An aspartate stands out at this site: it sits on a target loop, where an arginine, a lysine and a tyrosine of the starting binder all meet it. The target is a PPC domain-containing protein from Actinomycetes, and the binder is a 93-residue minibinder. All structures and outcomes here are computed, not measured, and real binding may differ.

Target sequence: MFAAELSIGRRFLVVLQPGDEVLEGVREFCRQHQVGQAYLSSFLGAYTTATLIGTADPIEDEDAPLPKSVTFRNLEGVGSGTIVTVDDLPVPHIHVALGEKGDRAAAYAGHLLAATVQYVTEIVVEEVLSPRLTKRADPAARGLANIAIAD

Starting binder: MTALEREAREYARELLRDRPDKEVVSVIRFDDSDDPDDIKVFYALIRRRDPDGGGFEYIPGLVVVLVNGRWILGDYGSSAVANREIRRERRRQ

In silico complex, binder last:
Amino acid sequence: MFAAELSIGRRFLVVLQPGDEVLEGVREFCRQHQVGQAYLSSFLGAYTTATLIGTADPIEDEDAPLPKSVTFRNLEGVGSGTIVTVDDLPVPHIHVALGEKGDRAAAYAGHLLAATVQYVTEIVVEEVLSPRLTKRADPAARGLANIAIAD
Amino acid sequence: MTALEREAREYARELLRDRPDKEVVSVIRFDDSDDPDDIKVFYALIRRRDPDGGGFEYIPGLVVVLVNGRWILGDYGSSAVANREIRRERRRQ
Repeated sequence: MFAAELSIGRRFLVVLQPGDEVLEGVREFCRQHQVGQAYLSSFLGAYTTATLIGTADPIEDEDAPLPKSVTFRNLEGVGSGTIVTVDDLPVPHIHVALGEKGDRAAAYAGHLLAATVQYVTEIVVEEVLSPRLTKRADPAARGLANIAIAD
Repeated sequence: MTALEREAREYARELLRDRPDKEVVSVIRFDDSDDPDDIKVFYALIRRRDPDGGGFEYIPGLVVVLVNGRWILGDYGSSAVANREIRRERRRQ
């Protein structure tokens, strides 16, 4: 476990339009405004599609199934995330909880790989000035690229 | 290798164009959709050249996604996926 006090910079309202892709929309925002690292203090919207990914079994068995993506349609809900820059690429790390709008509101939660905006997505982005953050392979997490303090 | 796999690999290489120490070895498909209009998801297996010995280390790969006719970077994935696929290939030989 580690913890660090954050120094917060600018705050932005980022509004994505119908047809926008969420991860590329956030990445383009980062490039246009030179935001290298941040967290998302608010994230909500509606999606024609959303693609989630995860491991069906814990990564404890070398023969466990590979991660698979699943795509859901016609959803709305909320999310949370961080953004760090690795290899000069801003990388959003977003988890969501999204409900189907016409089927008992069944909800799906997990790691977001892509989503296409249906009506709107509203995001509040809070820039992190310090410490400098990165993603690094974490042996304790079976080699996942986890957030870490750069140095 | 399929045309889609070639596209995924080329996009992953483009993402790493400024990292000459890193190389895309192959791609592994993470979606199972037959619909050509559905989202496609690939894990790009990446290794990094050891500066001292000319060997390689497999590192967290890139998850690249085809959505709405465009390739995007979805995430950095686990290096354990790389090790698993290497073991599978060795068993097939």

Each mutant is made from, and compared with, the incumbent, meaning the best design so far.

## I39L

The binder's loop residue I39 rests against target T51. Introduce I39L and what you get is no real shift in predicted binding. Leucine keeps that contact, so either isomer seems to serve, although the neighbouring salt bridge from binder D38 to target R73 is lost. The starting design stays.

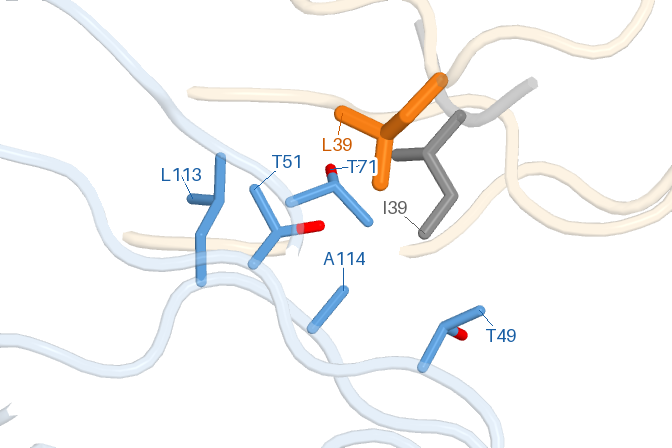
I39L, with the old side chain in gray, the new one in orange, and target T49, T51, T71, L113 and A114 in blue. In every panel, a dashed line is a polar contact in that particular model; the description keeps to bonds found in a majority of the models.

## L16S

L16, in the binder's first helix, only grazes target D87. With L16S, the binder is predicted to be on par with the incumbent. Serine makes no lasting target contact, which suggests that the position adds little to the interface. The substitution is not kept.

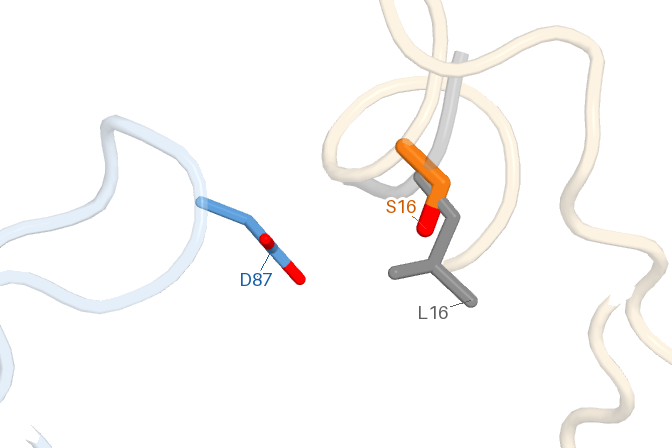
L16S beside target D87.

## F30Y

Binder F30 lies in a loop against target I53, L66 and P67, with a backbone hydrogen bond to S69. Following F30Y, the binder is expected to bind about as tightly as the incumbent. Tyrosine retains the nonpolar contacts but not the backbone bond, and its hydroxyl appears to offer no net benefit. F30 stays.

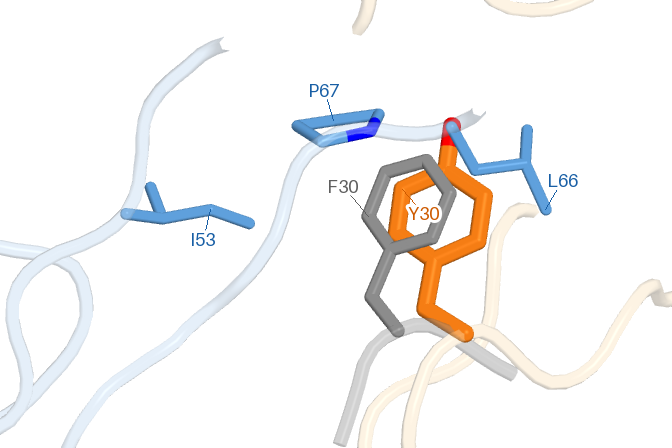
F30Y with target I53, L66 and P67.

## R87K

From the binder's second helix, R87 forms a salt bridge with target E62 and a hydrogen bond to its backbone. For the R87K mutant, modelled binding is essentially unchanged. Lysine preserves the salt bridge and gives up the hydrogen bond, which therefore looks dispensable. The incumbent stands.

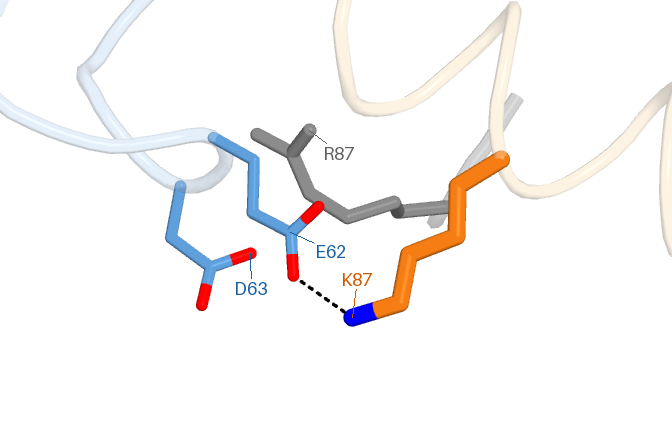
R87K near target E62 and D63.

## L15Y

L15, in the binder's first helix, leans on target L89. Bearing the L15Y substitution, the binder is predicted to bind less strongly. Tyrosine still reaches L89, but binder R19 trades its salt bridge with target D87 for a hydrogen bond to that residue's backbone. The larger ring may disturb the fit against this loop, and L15 is retained.

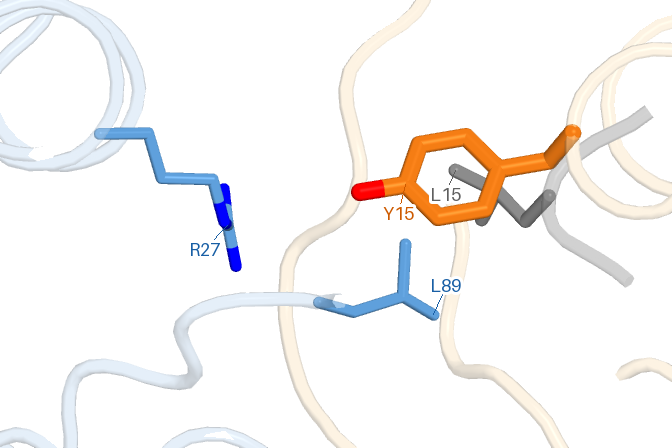
L15Y with target R27 and L89.

## R84E

R84, in the binder's second helix, lies along target D63, A64 and P65 and hydrogen bonds to the backbone of the first two. Introduce R84E and the result is an improvement in predicted binding, making this mutant the incumbent.

Glutamate only brushes target E62, and charge attraction cannot explain a gain beside such an acidic loop. Elsewhere, binder G77 gains a backbone hydrogen bond with target A145, and binder I72 meets target A114, while some other packing is lost. Releasing the arginine's hold may let the binder settle better across the site.

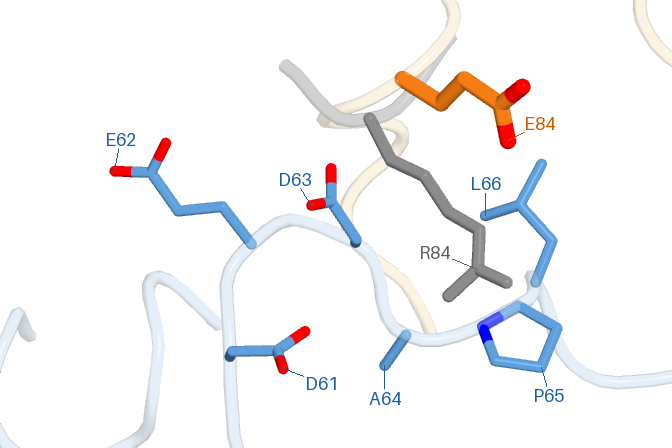
R84E alongside the target stretch from D61 to L66.

## G74D

G74, in the binder's fifth strand, is in faint contact with target L23, H111, L112 and L113. G74D gives what is predicted to be a far poorer binder than the incumbent. Aspartate presses against L23 and L113 and hydrogen bonds to H111, and the binder shifts on the target. There is probably little room for a side chain here, especially a charged one between leucines. Glycine stays.

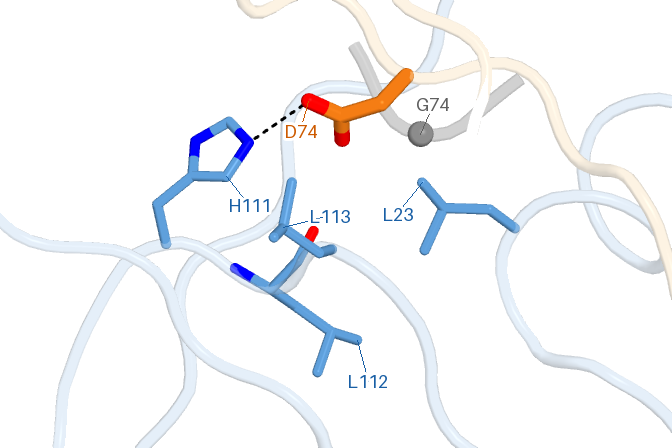
G74D among target L23, H111, L112 and L113.

## R87T

In the incumbent, the binder's helical R87 bonds to the backbone of target E62 and pairs with the charge of D63. Following R87T, the binder is expected to hold the target about as tightly as before. Threonine has no steady target contact, so, as R87K also suggests, the arginine seems to contribute little. The substitution is not carried forward.

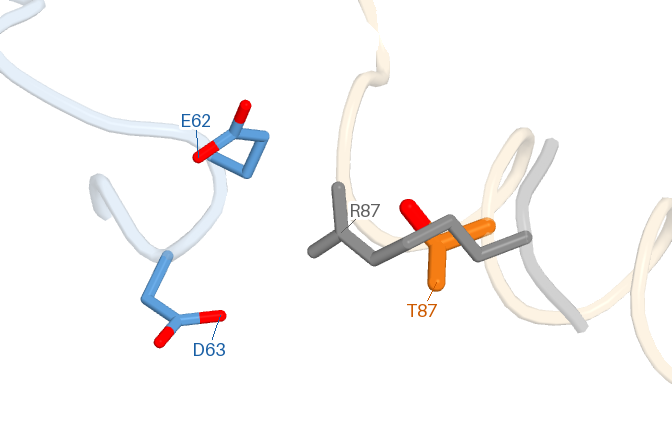
R87T near target E62 and D63.

## L15F

In the R84E background, binder L15 still touches target L89 from the first helix. For the L15F mutant, predicted binding deteriorates. Phenylalanine keeps that contact, but binder P60 leaves target A137, and binder S78 loses hydrogen bonds to target K135 and A145. Since tyrosine also fares worse, ring bulk is a likelier cause than the hydroxyl. Leucine remains.

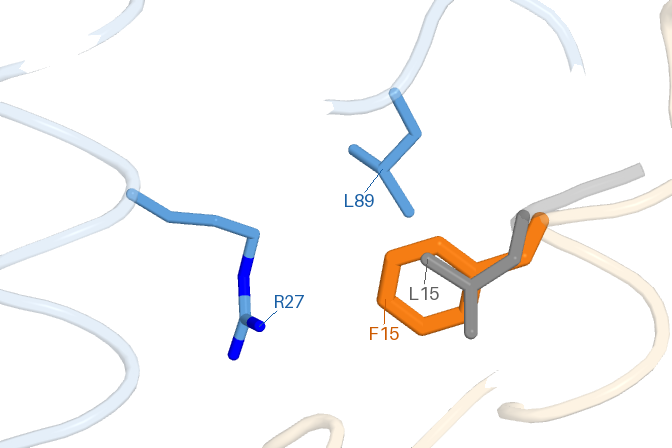
L15F with target R27 and L89.

## L73Q

L73, in the binder's fifth strand, lies against target R27. Bearing the L73Q substitution, the binder is predicted to bind far less strongly, and the mutant is set aside. It cannot be placed reliably on the target, so there are no new contacts to interpret. Leucine may provide a nonpolar surface for the arginine's aliphatic stem that glutamine cannot match.

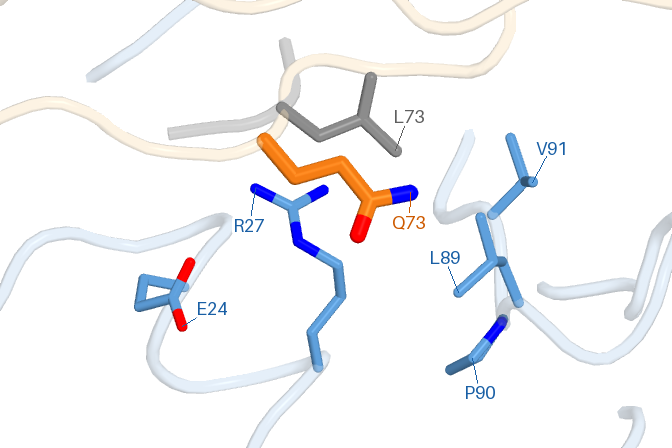
L73Q with target E24, R27, L89, P90 and V91.

## L73K

L73K replaces the same binder leucine, next to target R27, with a positively charged side chain. The prediction is a much poorer binder than the incumbent, again without a dependable placement. Repulsion from R27 could contribute, but neutral glutamine also does badly, so loss of the hydrophobic side chain is the simpler inference. L73 is kept.

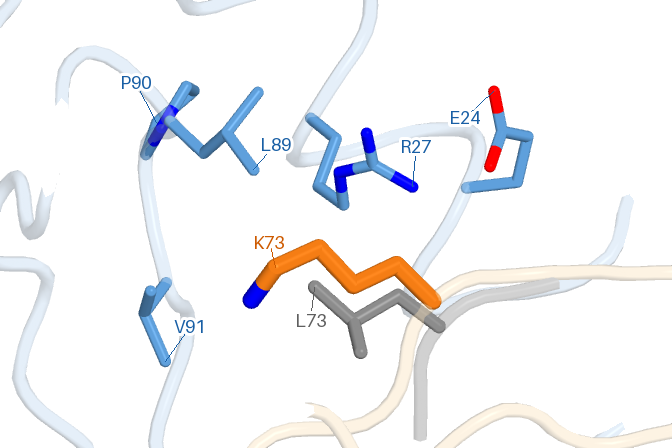
L73K with target E24, R27, L89, P90 and V91.

## K22Y

K22, in the binder's first strand, forms a salt bridge with target D87. Following K22Y, the binder is expected to bind less tightly. Tyrosine touches D87 and hydrogen bonds to it, while binder R19 and Y76 lose their packing against that residue. A neutral ring is probably a poor exchange for a complementary charge, and lysine stays.

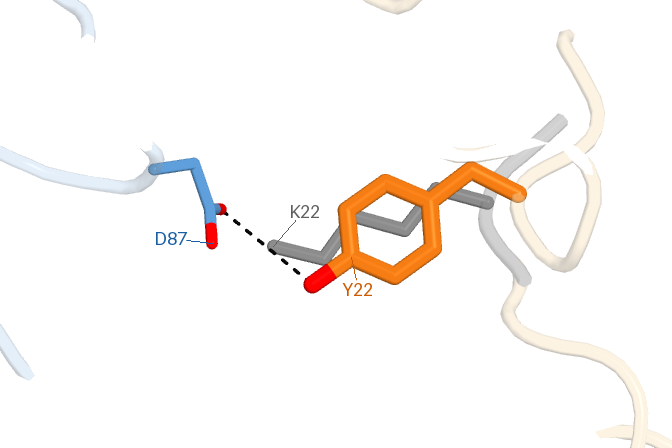
K22Y beside target D87.

## V67R

V67, in the binder's fourth strand, makes only glancing contact with target E21 and T116. For the V67R mutant, computed binding deteriorates sharply. Arginine lies against both and hydrogen bonds to T116, but binder N68 loses its own bond to T116, and binder I72 parts from target A114. The long side chain may crowd out its neighbours' interactions. Valine is retained.

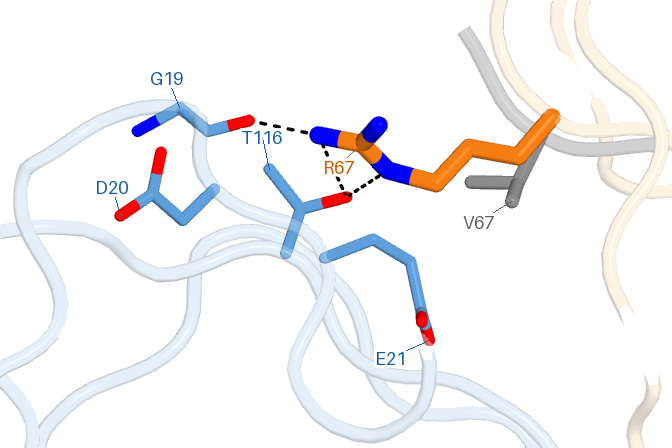
V67R with target G19, D20, E21 and T116.

## D75G

D75, in the binder's fifth strand, lightly touches target H111 and L113. Bearing the D75G substitution, the binder is predicted to bind much more weakly. Glycine just grazes target V91, and the backbone bond between binder F30 and target S69 disappears. The aspartate's sparse contacts do not explain so large a drop, though a flexible glycine may loosen the strand. D75 stays.

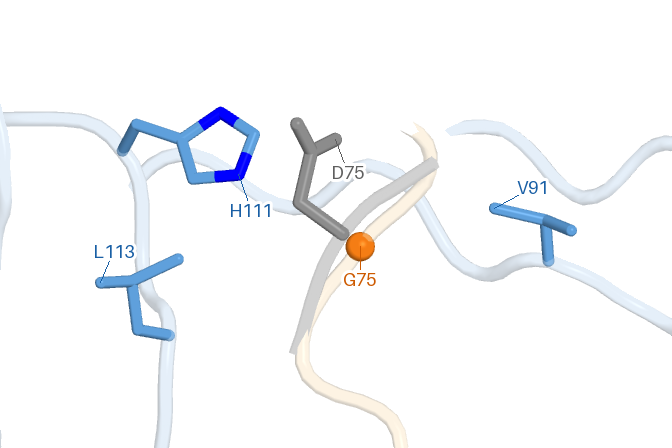
D75G with target V91, H111 and L113.

## F30L

The incumbent's loop residue F30 contacts target I53 and L66 and shares a backbone hydrogen bond with S69. Introduce F30L and what you get is better predicted binding. Leucine lets go of I53 but keeps L66 and the S69 bond, and binder Y43 now reaches L66 too. A smaller hydrophobic side chain may allow closer packing than either aromatic ring. R84E+F30L becomes the incumbent.

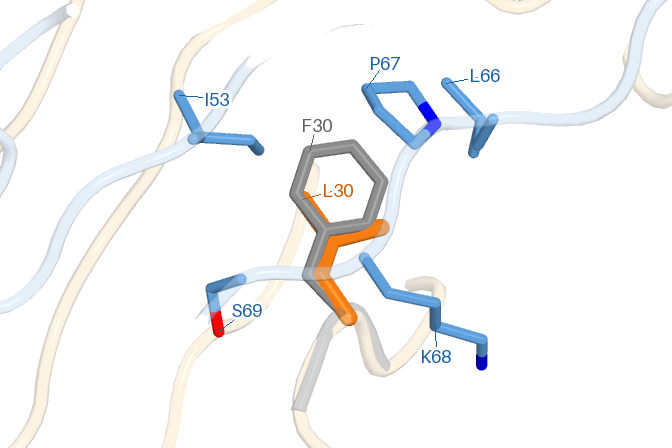
F30L with target I53, L66, P67, K68 and S69.

## V81A

The binder's loop residue V81 now sits against target G143 and L144. With V81A, the design is expected to be a poorer binder than the incumbent. Alanine gives up both contacts and merely brushes target L66, while binder S78 loses its contact with target H93 and its bond to A145. Valine's bulk probably helps seat this loop, and it is kept.

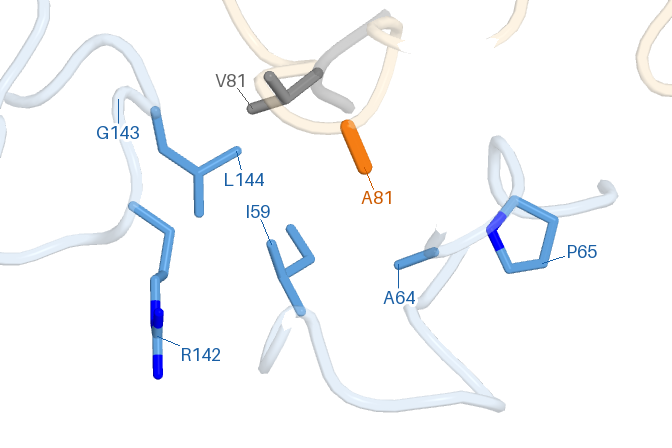
V81A with target I59, A64, P65, R142, G143 and L144.

## L15F on R84E+F30L

Binder L15, in the first helix, still contacts target L89 in this background. Following L15F, the binder is predicted to bind less tightly. The ring meets L89, but binder G77 loses its backbone bond to target A145, and binder S78 separates from target H93 and K135. As before, extra bulk seems to unsettle other parts of the interface. The substitution is dropped.

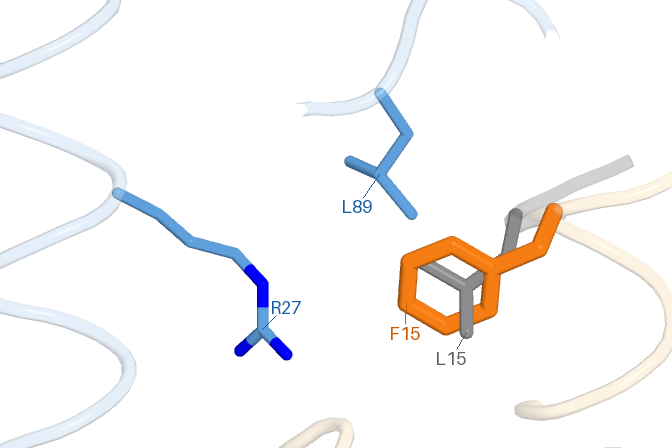
L15F beside target R27 and L89.

## The resulting design

The best design of the series is R84E+F30L, which is predicted to bind far better than the starting binder and has a confidently modelled interface.

Final sequence: MTALEREAREYARELLRDRPDKEVVSVIRLDDSDDPDDIKVFYALIRRRDPDGGGFEYIPGLVVVLVNGRWILGDYGSSAVANEEIRRERRRQ

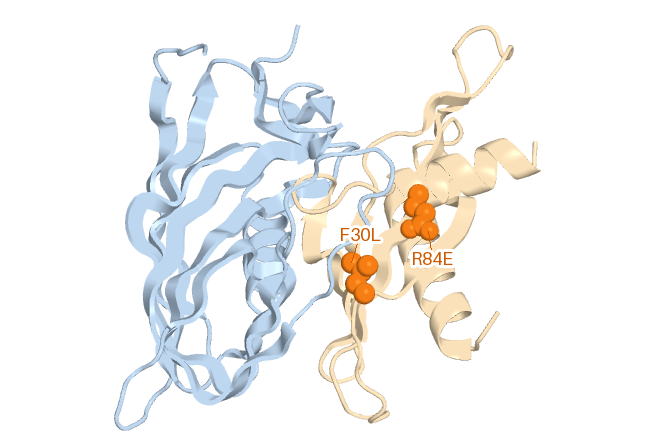
The whole final complex, with the target in pale blue, the binder in pale orange, and the side chains changed by R84E+F30L as orange spheres.

## What the target wants

The predictions are especially sensitive to the binder's fifth strand. They favor leucine at 73 against target R27, glycine at 74 facing target L23 and L113, and aspartate over glycine at 75 beside target H111. A polar or charged replacement at 73, aspartate at 74 and glycine at 75 each carry a large predicted cost, as does arginine in place of V67 on the fourth strand.

Around that strand, the predictions favor moderately sized aliphatic side chains: binder L15 on target L89, binder L30 on target L66, and binder V81 on target G143 and L144. Aromatic rings at 15 and 30 are less favored, as is shrinking 81 to alanine. The preferred design also makes backbone hydrogen bonds from L30 and G77 to target S69 and A145, respectively.

The target's acidic patches are not equivalent in these models. At target D87, lysine is favored over tyrosine at binder position 22, alongside binder R19 and Y76. Near target E62 and D63, positive charge appears unnecessary: binder position 87 accepts lysine or threonine, and position 84 does better with a glutamate that scarcely touches the target than with an arginine bonded to it.